# Designing a minibinder against ribonuclease VapC

The target was a VapC ribonuclease from Chloroflexota, or possibly one domain of it. The site took in the target's helical residues Y17, I18, V25, E26, D29 and N30, the loop and strand positions D20 and L31 to L35, and a helical stretch from A53 to A64.

Target sequence: MNLPSRFLLDTDILIEYIRDRGQAVEFVDNLEGELLVSAATVAELYAGTRNDAEQQRLDDLISAFSFIPVDKTIAKQGGQYRYQYGKSHGTGLIDALIAATAEIEGANLVTFNRRHFPMITNLQVPYER

Starting binder, 93 residues: MEEKIKALDEIYEKLKKVAEEKKKIDPGFDFEYWLRRLERSIENIKKAVKNGDKKKIKKYLYLLKFVFSQAWEGKPGEEEVKEVFEKYLEILL

Co-folded model of the target and the binder:
């Protein structure tokens, strides 16, 4: 049995999915493999909710994913990415933690912000927007 | 397995009915899009059940719950959507 591909979905693609954007829906619903989500992305998504009903629905969305916490290894690597690429590429701390998560988990990072992720070789931009 | 497949058939029928009712009252509602989305989701969950793939069951079931809960939030049919998942979620997981 072949191991399925692992996809770490960045905050931006999940926001498009939540907003029911047709291309995001088609991409995520047809993605063959394991869906992963970083604790950093989860925090951003909850911070963006507007009421309790949105938080409850977000609970369901996150339950569809394999949740990846920020452990010591990811935290260190994320800090190093932020240090190295923060000024040159605009890589924020959240982006850096997501990048570290993708690398440590051996996952394909799915994002629209390829510029912020110069350290990632397994990056997939799902579609042009 | 047979209990889970029966539950999925019941989820399909109940959510299809919810979409049919929305079609009657909202001229802009894209019933064929939602029906295709529902059909694909149920097919994927059935396949995952038959393969014993608990991770895929959880993935597709929660995506289905999310999209229907969001689309019917605050609209006629909301309670019916909630009741479907309240009744069947535990059986599948």
């Amino acid at each position: 049995m072949n191991l399925p591909s692992r996809f770490l979905l960045d905050t931006d693609i999940l926001i498009e999915y939540i907003r029911d954007r047709g291309q995001a829906v088609e991409f995520v619903d047809n993605l063959e493999g394991e869906l992963l989500v970083s604790a950093a992305t989860v925090a951003e998504l909850y911070a963006g909710t507007r009421n309790d009903a949105e938080q409850q629905r977000l609970d369901d969305l996150i339950s569809a994913f394999s949740f990846i916490p920020v452990d010591k290894t990811i935290a260190k690597q994320g800090g190093q990415y932020r240090y190295q690429y923060g000024k040159s590429h605009g890589t924020g701390l959240i982006d850096a933690l997501i990048a570290a998560t993708a690398e440590i988990e051996g996952a394909n990072l799915v994002t629209f912000n390829r510029r912020h992720f110069p350290m990632i070789t397994n990056l997939q931009v799902p579609y042009e927007r | 397995m047979e209990e889970k497949i029966k539950a999925l058939d019941e989820i399909y029928e109940k959510l299809k009915k919810v979409a049919e009712e929305k079609k009657k009252i909202d001229p802009g509602f894209d019933f064929e899009y939602w029906l295709r989305r529902l059909e694909r989701s149920i097919e994927n969950i059935k396949k995952a059940v038959k393969n014993g793939d608990k991770k895929k069951i959880k993935k597709y079931l929660y995506l289905l719950k999310f999209v229907f809960s969001q689309a019917w939030e605050g609209k006629p049919g909301e309670e019916e959507v909630k009741e479907v998942f309240e009744k069947y979620l535990e059986i599948l997981l």

All structures and binding outcomes here were computed, and none was measured. In each round a script made two substitutions in the parent sequence, meaning the best design so far. Substitutions always refer to the binder.

## Helices 2 and 3 and the adjoining loop

Round 1 made L63M and Q70H, both in the binder's helix 3. L63 had rested against target Y17 and A64, while Q70 had hydrogen-bonded to the backbone of target I18 and lain along R57. With these in place, the binder was predicted to underperform the parent sequence by a wide margin. Both new side chains kept the same partners, so the contacts did not explain the loss.

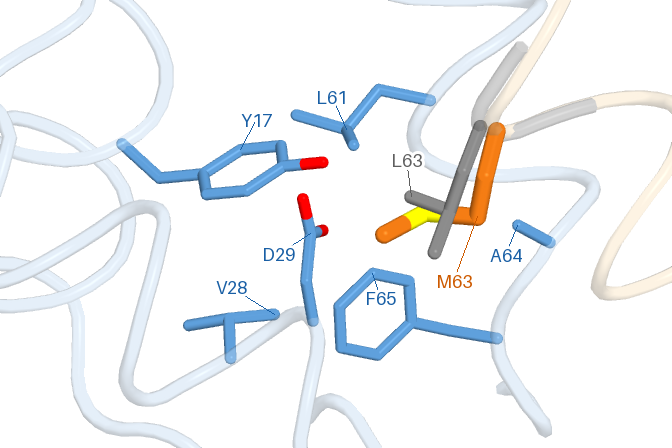
L63M near target Y17 and A64, with the old side chain in gray, the new one in orange and target residues in blue. Each close-up shows one of several predicted models, with close polar atoms joined by dashes; some don't hold up in repeat predictions, and the text doesn't count them.

Round 2 combined W34Q and R37E in helix 2. W34 had no stable target contact, but R37 had formed salt bridges with target D20 and D29 and leaned on V25. Predicted binding was greatly weakened. Q34 made no lasting contact either, and E37 placed a negative charge beside target D29. Turning attraction into repulsion was the likeliest cause, although W34Q may have contributed.

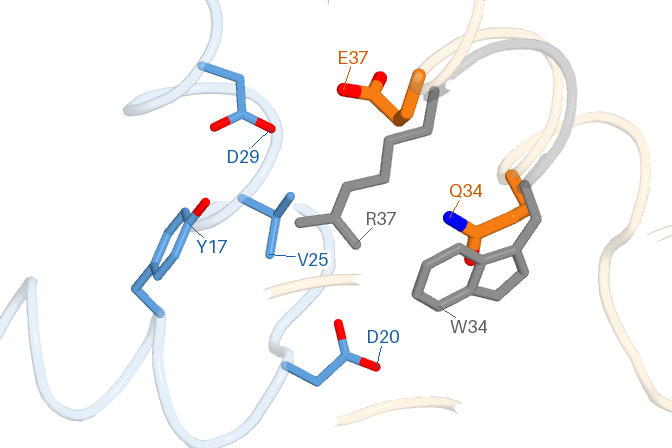
R37E and W34Q with target Y17, D20, V25 and D29.

Round 3 tried Y62W and E73M. Y62, in helix 3, had covered target D60, S63 and A64, and E73, in the following loop, had packed against target R57 and formed a salt bridge with it. The variant was expected to associate less readily than the parent sequence. W62 covered the same patch, and binder Q70 gained a hydrogen bond to R57. M73 still touched that arginine but could not pair with its charge, a plausible source of the decline.

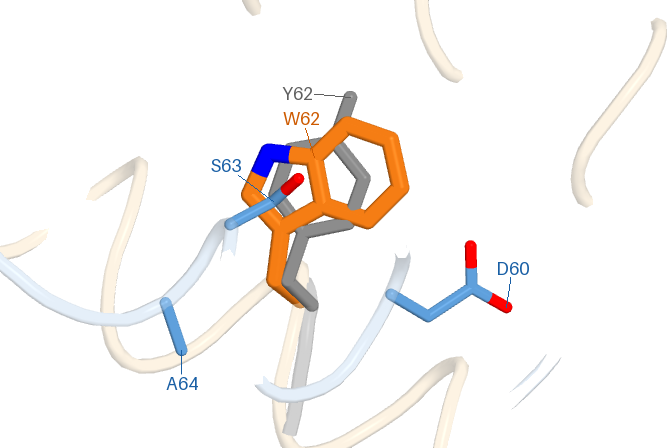
Y62W with target D60, S63 and A64.

Round 4 introduced L63R and F66N. L63 had sat on target Y17 and A64, and its helix 3 neighbor F66 had nestled among target Y17, I18, R57 and L61. This binder was predicted to fall far short of the parent sequence, and it could not be placed reliably on the target. Putting polar groups into a largely hydrophobic patch probably cost both packing and the benefit of burying nonpolar surface.

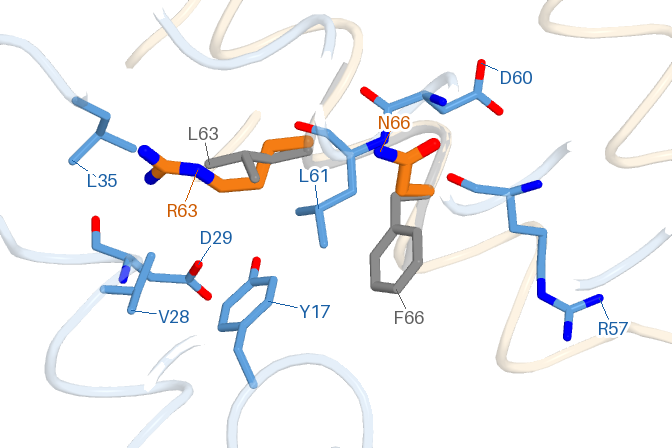
L63R and F66N laid onto the earlier design's pose, near target Y17, R57 and L61.

Round 5 paired W34F with R40Y in helix 2. W34 had made no consistent contact, and R40 had hydrogen-bonded to target N30. The binding prediction was essentially unchanged, and the parent sequence stayed. F34 remained out of contact, while Y40 kept the N30 bond and packed against target D29. Binder Y33 and R37 gained hydrogen bonds to target D20 and Y17, respectively, and binder K59 shifted a backbone bond from target G33 to V28. Position 40 apparently could do without a charge.

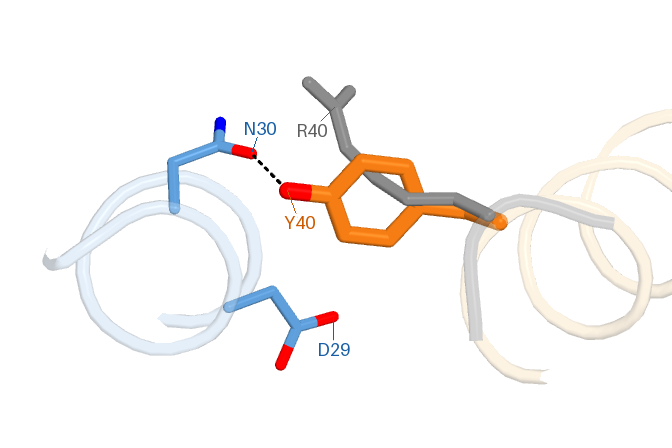
R40Y with target D29 and N30.

## Helix 3 and the surface around target R57

Round 6 made K65R and F66L. Binder K65 had lain against target D60 in a salt bridge, and F66 had filled the space among target Y17, I18, R57 and L61. Modelled association was far poorer than for the parent sequence, with no trustworthy pose. Since arginine preserved the charge, I suspected the lost ring: leucine is hydrophobic, but smaller than phenylalanine and not flat. The pairing left that unproven.

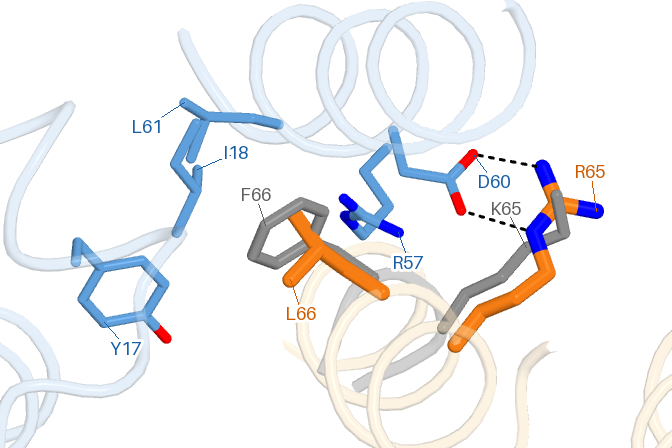
F66L and K65R with target Y17, I18, R57, D60 and L61.

Round 7 brought Y62Q and Q70L. Y62 had spanned target D60, S63 and A64, and Q70 had touched target R57 and bonded to the I18 backbone. With both in place, the binder was predicted to do much worse, and its position was again uncertain. Glutamine lacks tyrosine's broad face, and a leucine side chain cannot hydrogen-bond, so either change could have mattered.

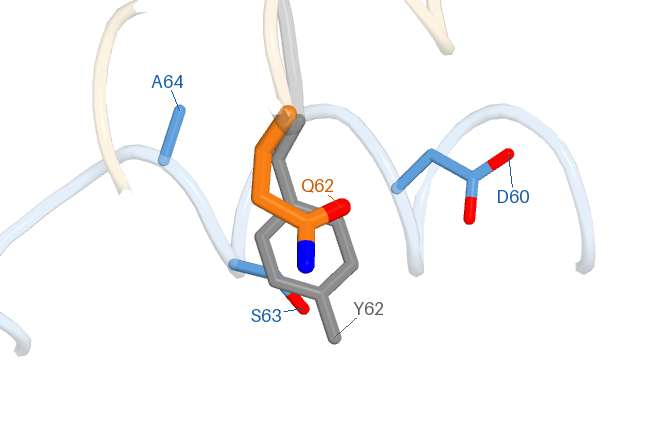
Y62Q with target D60, S63 and A64.

Round 8 tested K55Q and E73D. K55, in helix 3, had both packing and a salt bridge with target E34, as E73 did with target R57. Computed binding stayed about level, so neither was kept. Q55 still touched E34 without the charge pair, whereas the shorter D73 retained its bridge. Binder Y33 also bonded to target D20, and R40 paired with target E26. The charge at 55 looked dispensable, and either acid seemed to serve at 73.

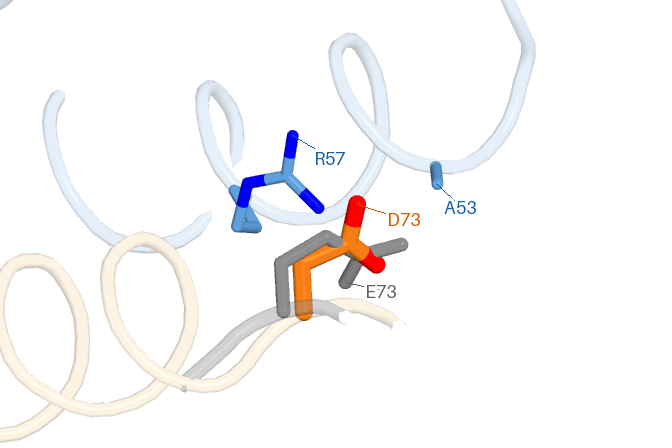
E73D with target A53 and R57.

## The margins of the interface

Round 9 combined W34Y in helix 2 with K56G in helix 3, replacing residues that had no persistent contact with the target. The variant was predicted to associate more readily, and it became the parent sequence. Y34 only grazed target D20, and G56 made no steady contact. Binder Y33, however, now packed against D20 and hydrogen-bonded to it, and R37 bonded to target Y17. Helix 2 may have seated better, but both hydrogen bonds had appeared in round 5 without benefit, and neither substitution could be credited alone.

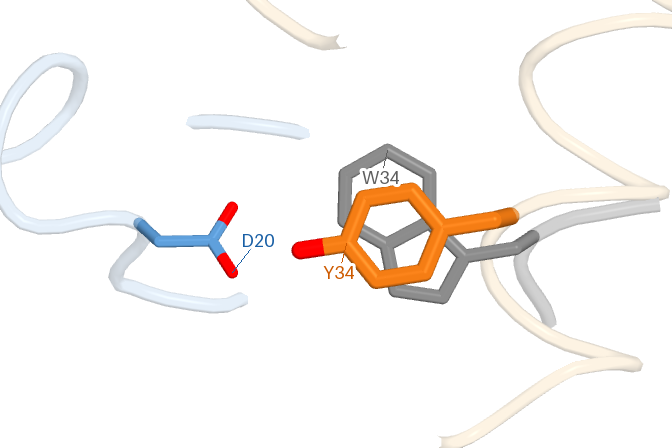
W34Y beside target D20.

## Helix 3 and the target's D60 to A64 patch

Round 10 made K55H and Y62H. K55 had paired with target E34, and Y62 had lain across target D60, S63 and A64. This binder was predicted to underperform the new parent sequence. H55 touched E34 without a salt bridge, and H62 reached S63 and A64 but no longer D60. Binder K58 picked up contacts with target A64 and F65, and K59 again swapped target G33 for V28. As the charge at 55 had seemed expendable, the smaller ring at 62 was the likelier culprit.

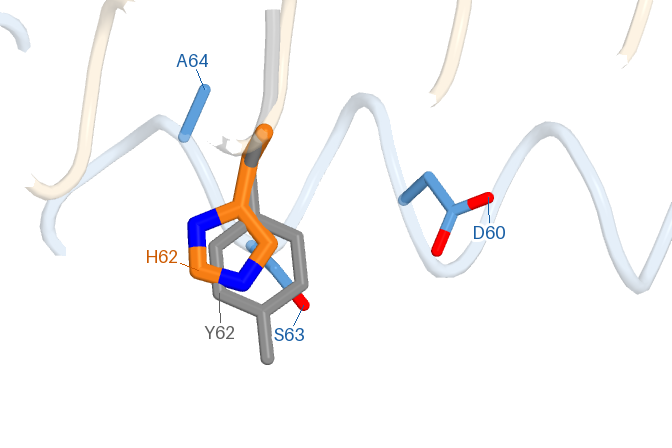
Y62H with target D60, S63 and A64.

Round 11 tried Y62G and E73T, removing the ring over target D60, S63 and A64 and the acid paired with target R57. The predicted result was weaker binding. G62 scarcely reached its patch, and T73 offered R57 only a hydrogen bond. Binder K58 met target S63, F66 met D60, and S69 left R57 to bond with D60. These adjustments apparently could not replace the lost packing and charge pair.

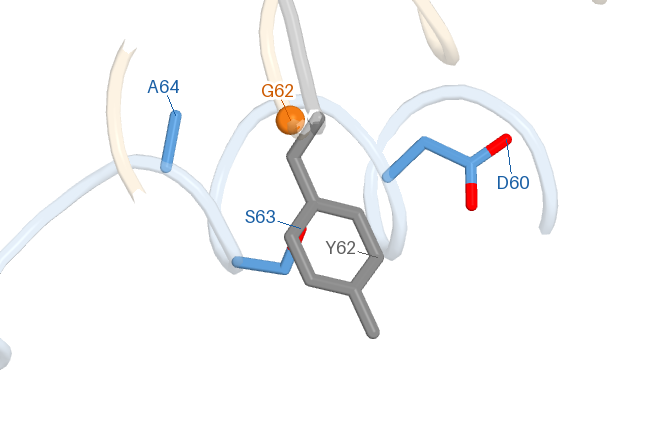
Y62G with target D60, S63 and A64.

Round 12 paired Y62R with E90K. Y62 had covered the same target patch, while E90, in helix 4, had no regular target contact. The variant was expected to associate far less readily. Yet R62 formed a salt bridge with target D60 and still packed against S63 and A64, and K90 stayed clear. The contacts gave no obvious explanation, though a flexible arginine may have been a poor replacement for a flat ring, or E90K may have acted indirectly.

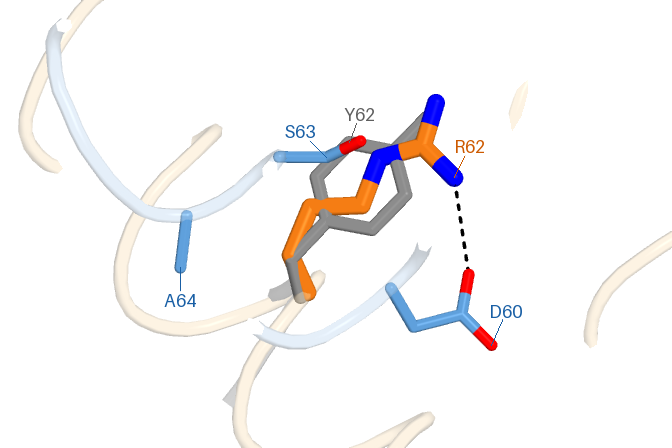
Y62R with target D60, S63 and A64.

Round 13 used Y62R again, now with L63Q. Between them, the original residues had covered target Y17, D60, S63 and A64. The binder was predicted to lag far behind the parent sequence, and no dependable pose emerged. Because R62 had allowed a pose in round 12, a polar glutamine against target Y17 and A64 plausibly added to the damage.

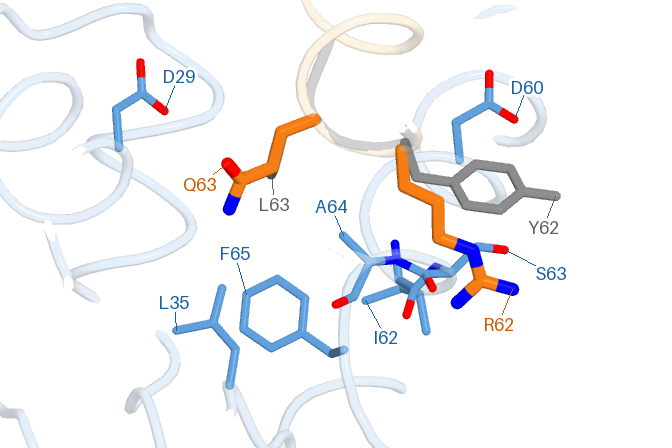
L63Q and Y62R laid onto the earlier design's pose, near target D60, S63 and A64.

## Contacts flanking the central patch

Round 14 introduced R40M and E73L. R40 had hydrogen-bonded to target N30, and E73 had formed its salt bridge with target R57. Binding was predicted to weaken. M40 packed against target D29 and L73 against target A53 and R57, while binder Y33 and S69 lost their packing on D20 and R57, respectively. Nonpolar contact seemed a poor trade, consistent with the decline in every variant lacking an acid at 73.

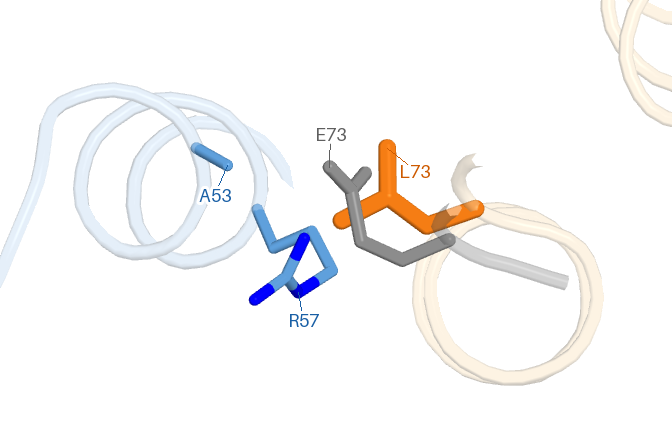
E73L with target A53 and R57.

Round 15 made K55I and S69G in helix 3. K55 had packed and paired with target E34, and S69 had rested against target R57. Modelled association was more favorable than for the parent sequence, and both substitutions were carried forward. I55 packed against E34 without a salt bridge, and G69 hardly touched R57. Binder E73 shifted its packing to target A53 but kept its R57 bridge, while binder K65 came close to the like-charged R57. Isoleucine may have suited the nonpolar stem of E34, or glycine may have made room for R57, but the contacts did not settle it.

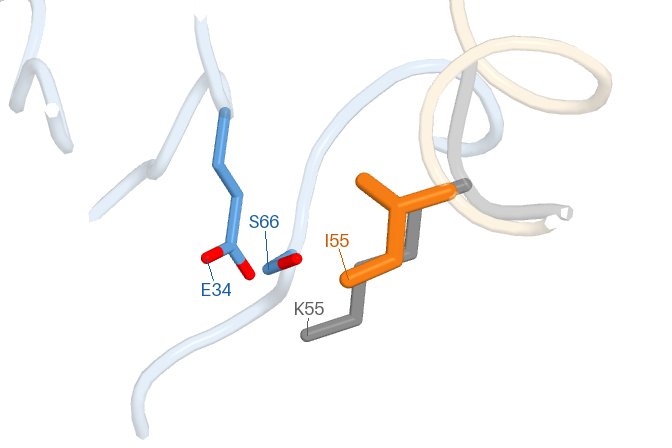
K55I with target E34 and S66.

Round 16 combined Y33F and K59L. Binder Y33 had packed against target D20 and hydrogen-bonded to it, while K59 had bonded to the backbone of target L31 and G33 and touched L35. With these in place, the binder was predicted to trail the parent sequence. F33 met target V25 instead, binder Y34 took over bonding to D20, and L59 packed against target L35, A64 and F65. Both substitutions removed hydrogen-bond donors, and the unreplaced backbone bonds of K59 seemed the likelier loss.

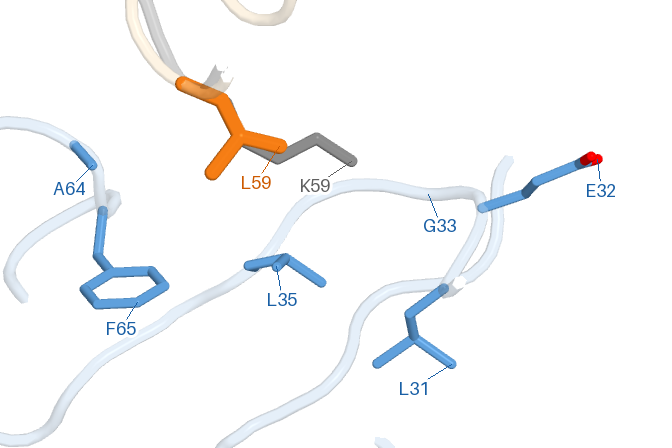
K59L with target L31, G33, L35, A64 and F65.

Round 17 tested K23R and R40K. K23, in helix 1, had no sustained target contact, and R40 by now formed a salt bridge with target E26. Predicted binding was about the same, and the parent sequence was retained. R23 stayed away from the target, and K40 only brushed target N30, suggesting that the E26 bridge contributed little.

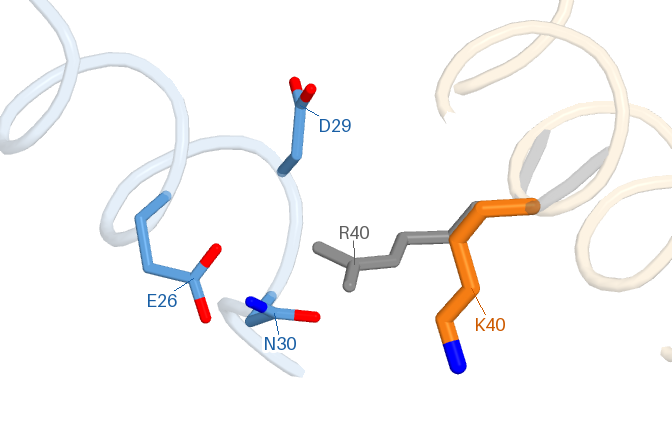
R40K with target E26, D29 and N30.

## What this target wants from a binder

The best design came from round 15 and carried W34Y, K55I, K56G and S69G. It was predicted to bind better than the starting design, with a confidently modelled interface.

Final sequence: MEEKIKALDEIYEKLKKVAEEKKKIDPGFDFEYYLRRLERSIENIKKAVKNGDKIGIKKYLYLLKFVFGQAWEGKPGEEEVKEVFEKYLEILL

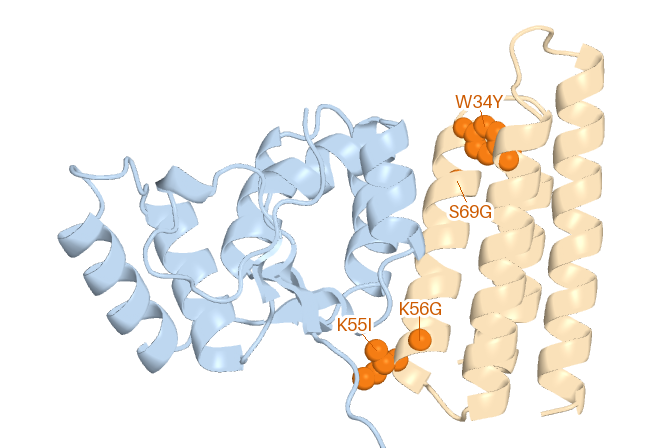
The final complex, with the target in pale blue, the binder in pale orange and side chains that differ from the start as orange spheres.

The predictions favored keeping the binder's helix 3 core: tyrosine at 62 over target D60, S63 and A64, leucine at 63 against target Y17 and A64, and phenylalanine at 66 among target Y17, I18, R57 and L61. Glutamine at 70 anchored this core to the target's I18 backbone. Every variant that changed one of these fared worse, although paired substitutions left the individual contributions uncertain.

Around that core, they favored arginine at binder position 37 for target D20 and D29, an acid at 73 for target R57, and lysine at 59 for the target's loop backbone. The best design also kept Y33 on target D20 and K65 on target D60. There was more freedom at the edges, where the binder accepted tyrosine or lysine at 40, phenylalanine or tyrosine at 34, and glutamine or isoleucine at 55.

The predictions argued against an acid beside target D29, polar or smaller side chains in the hydrophobic center, and swapping the polar anchors at 59 and 73 for nonpolar packing.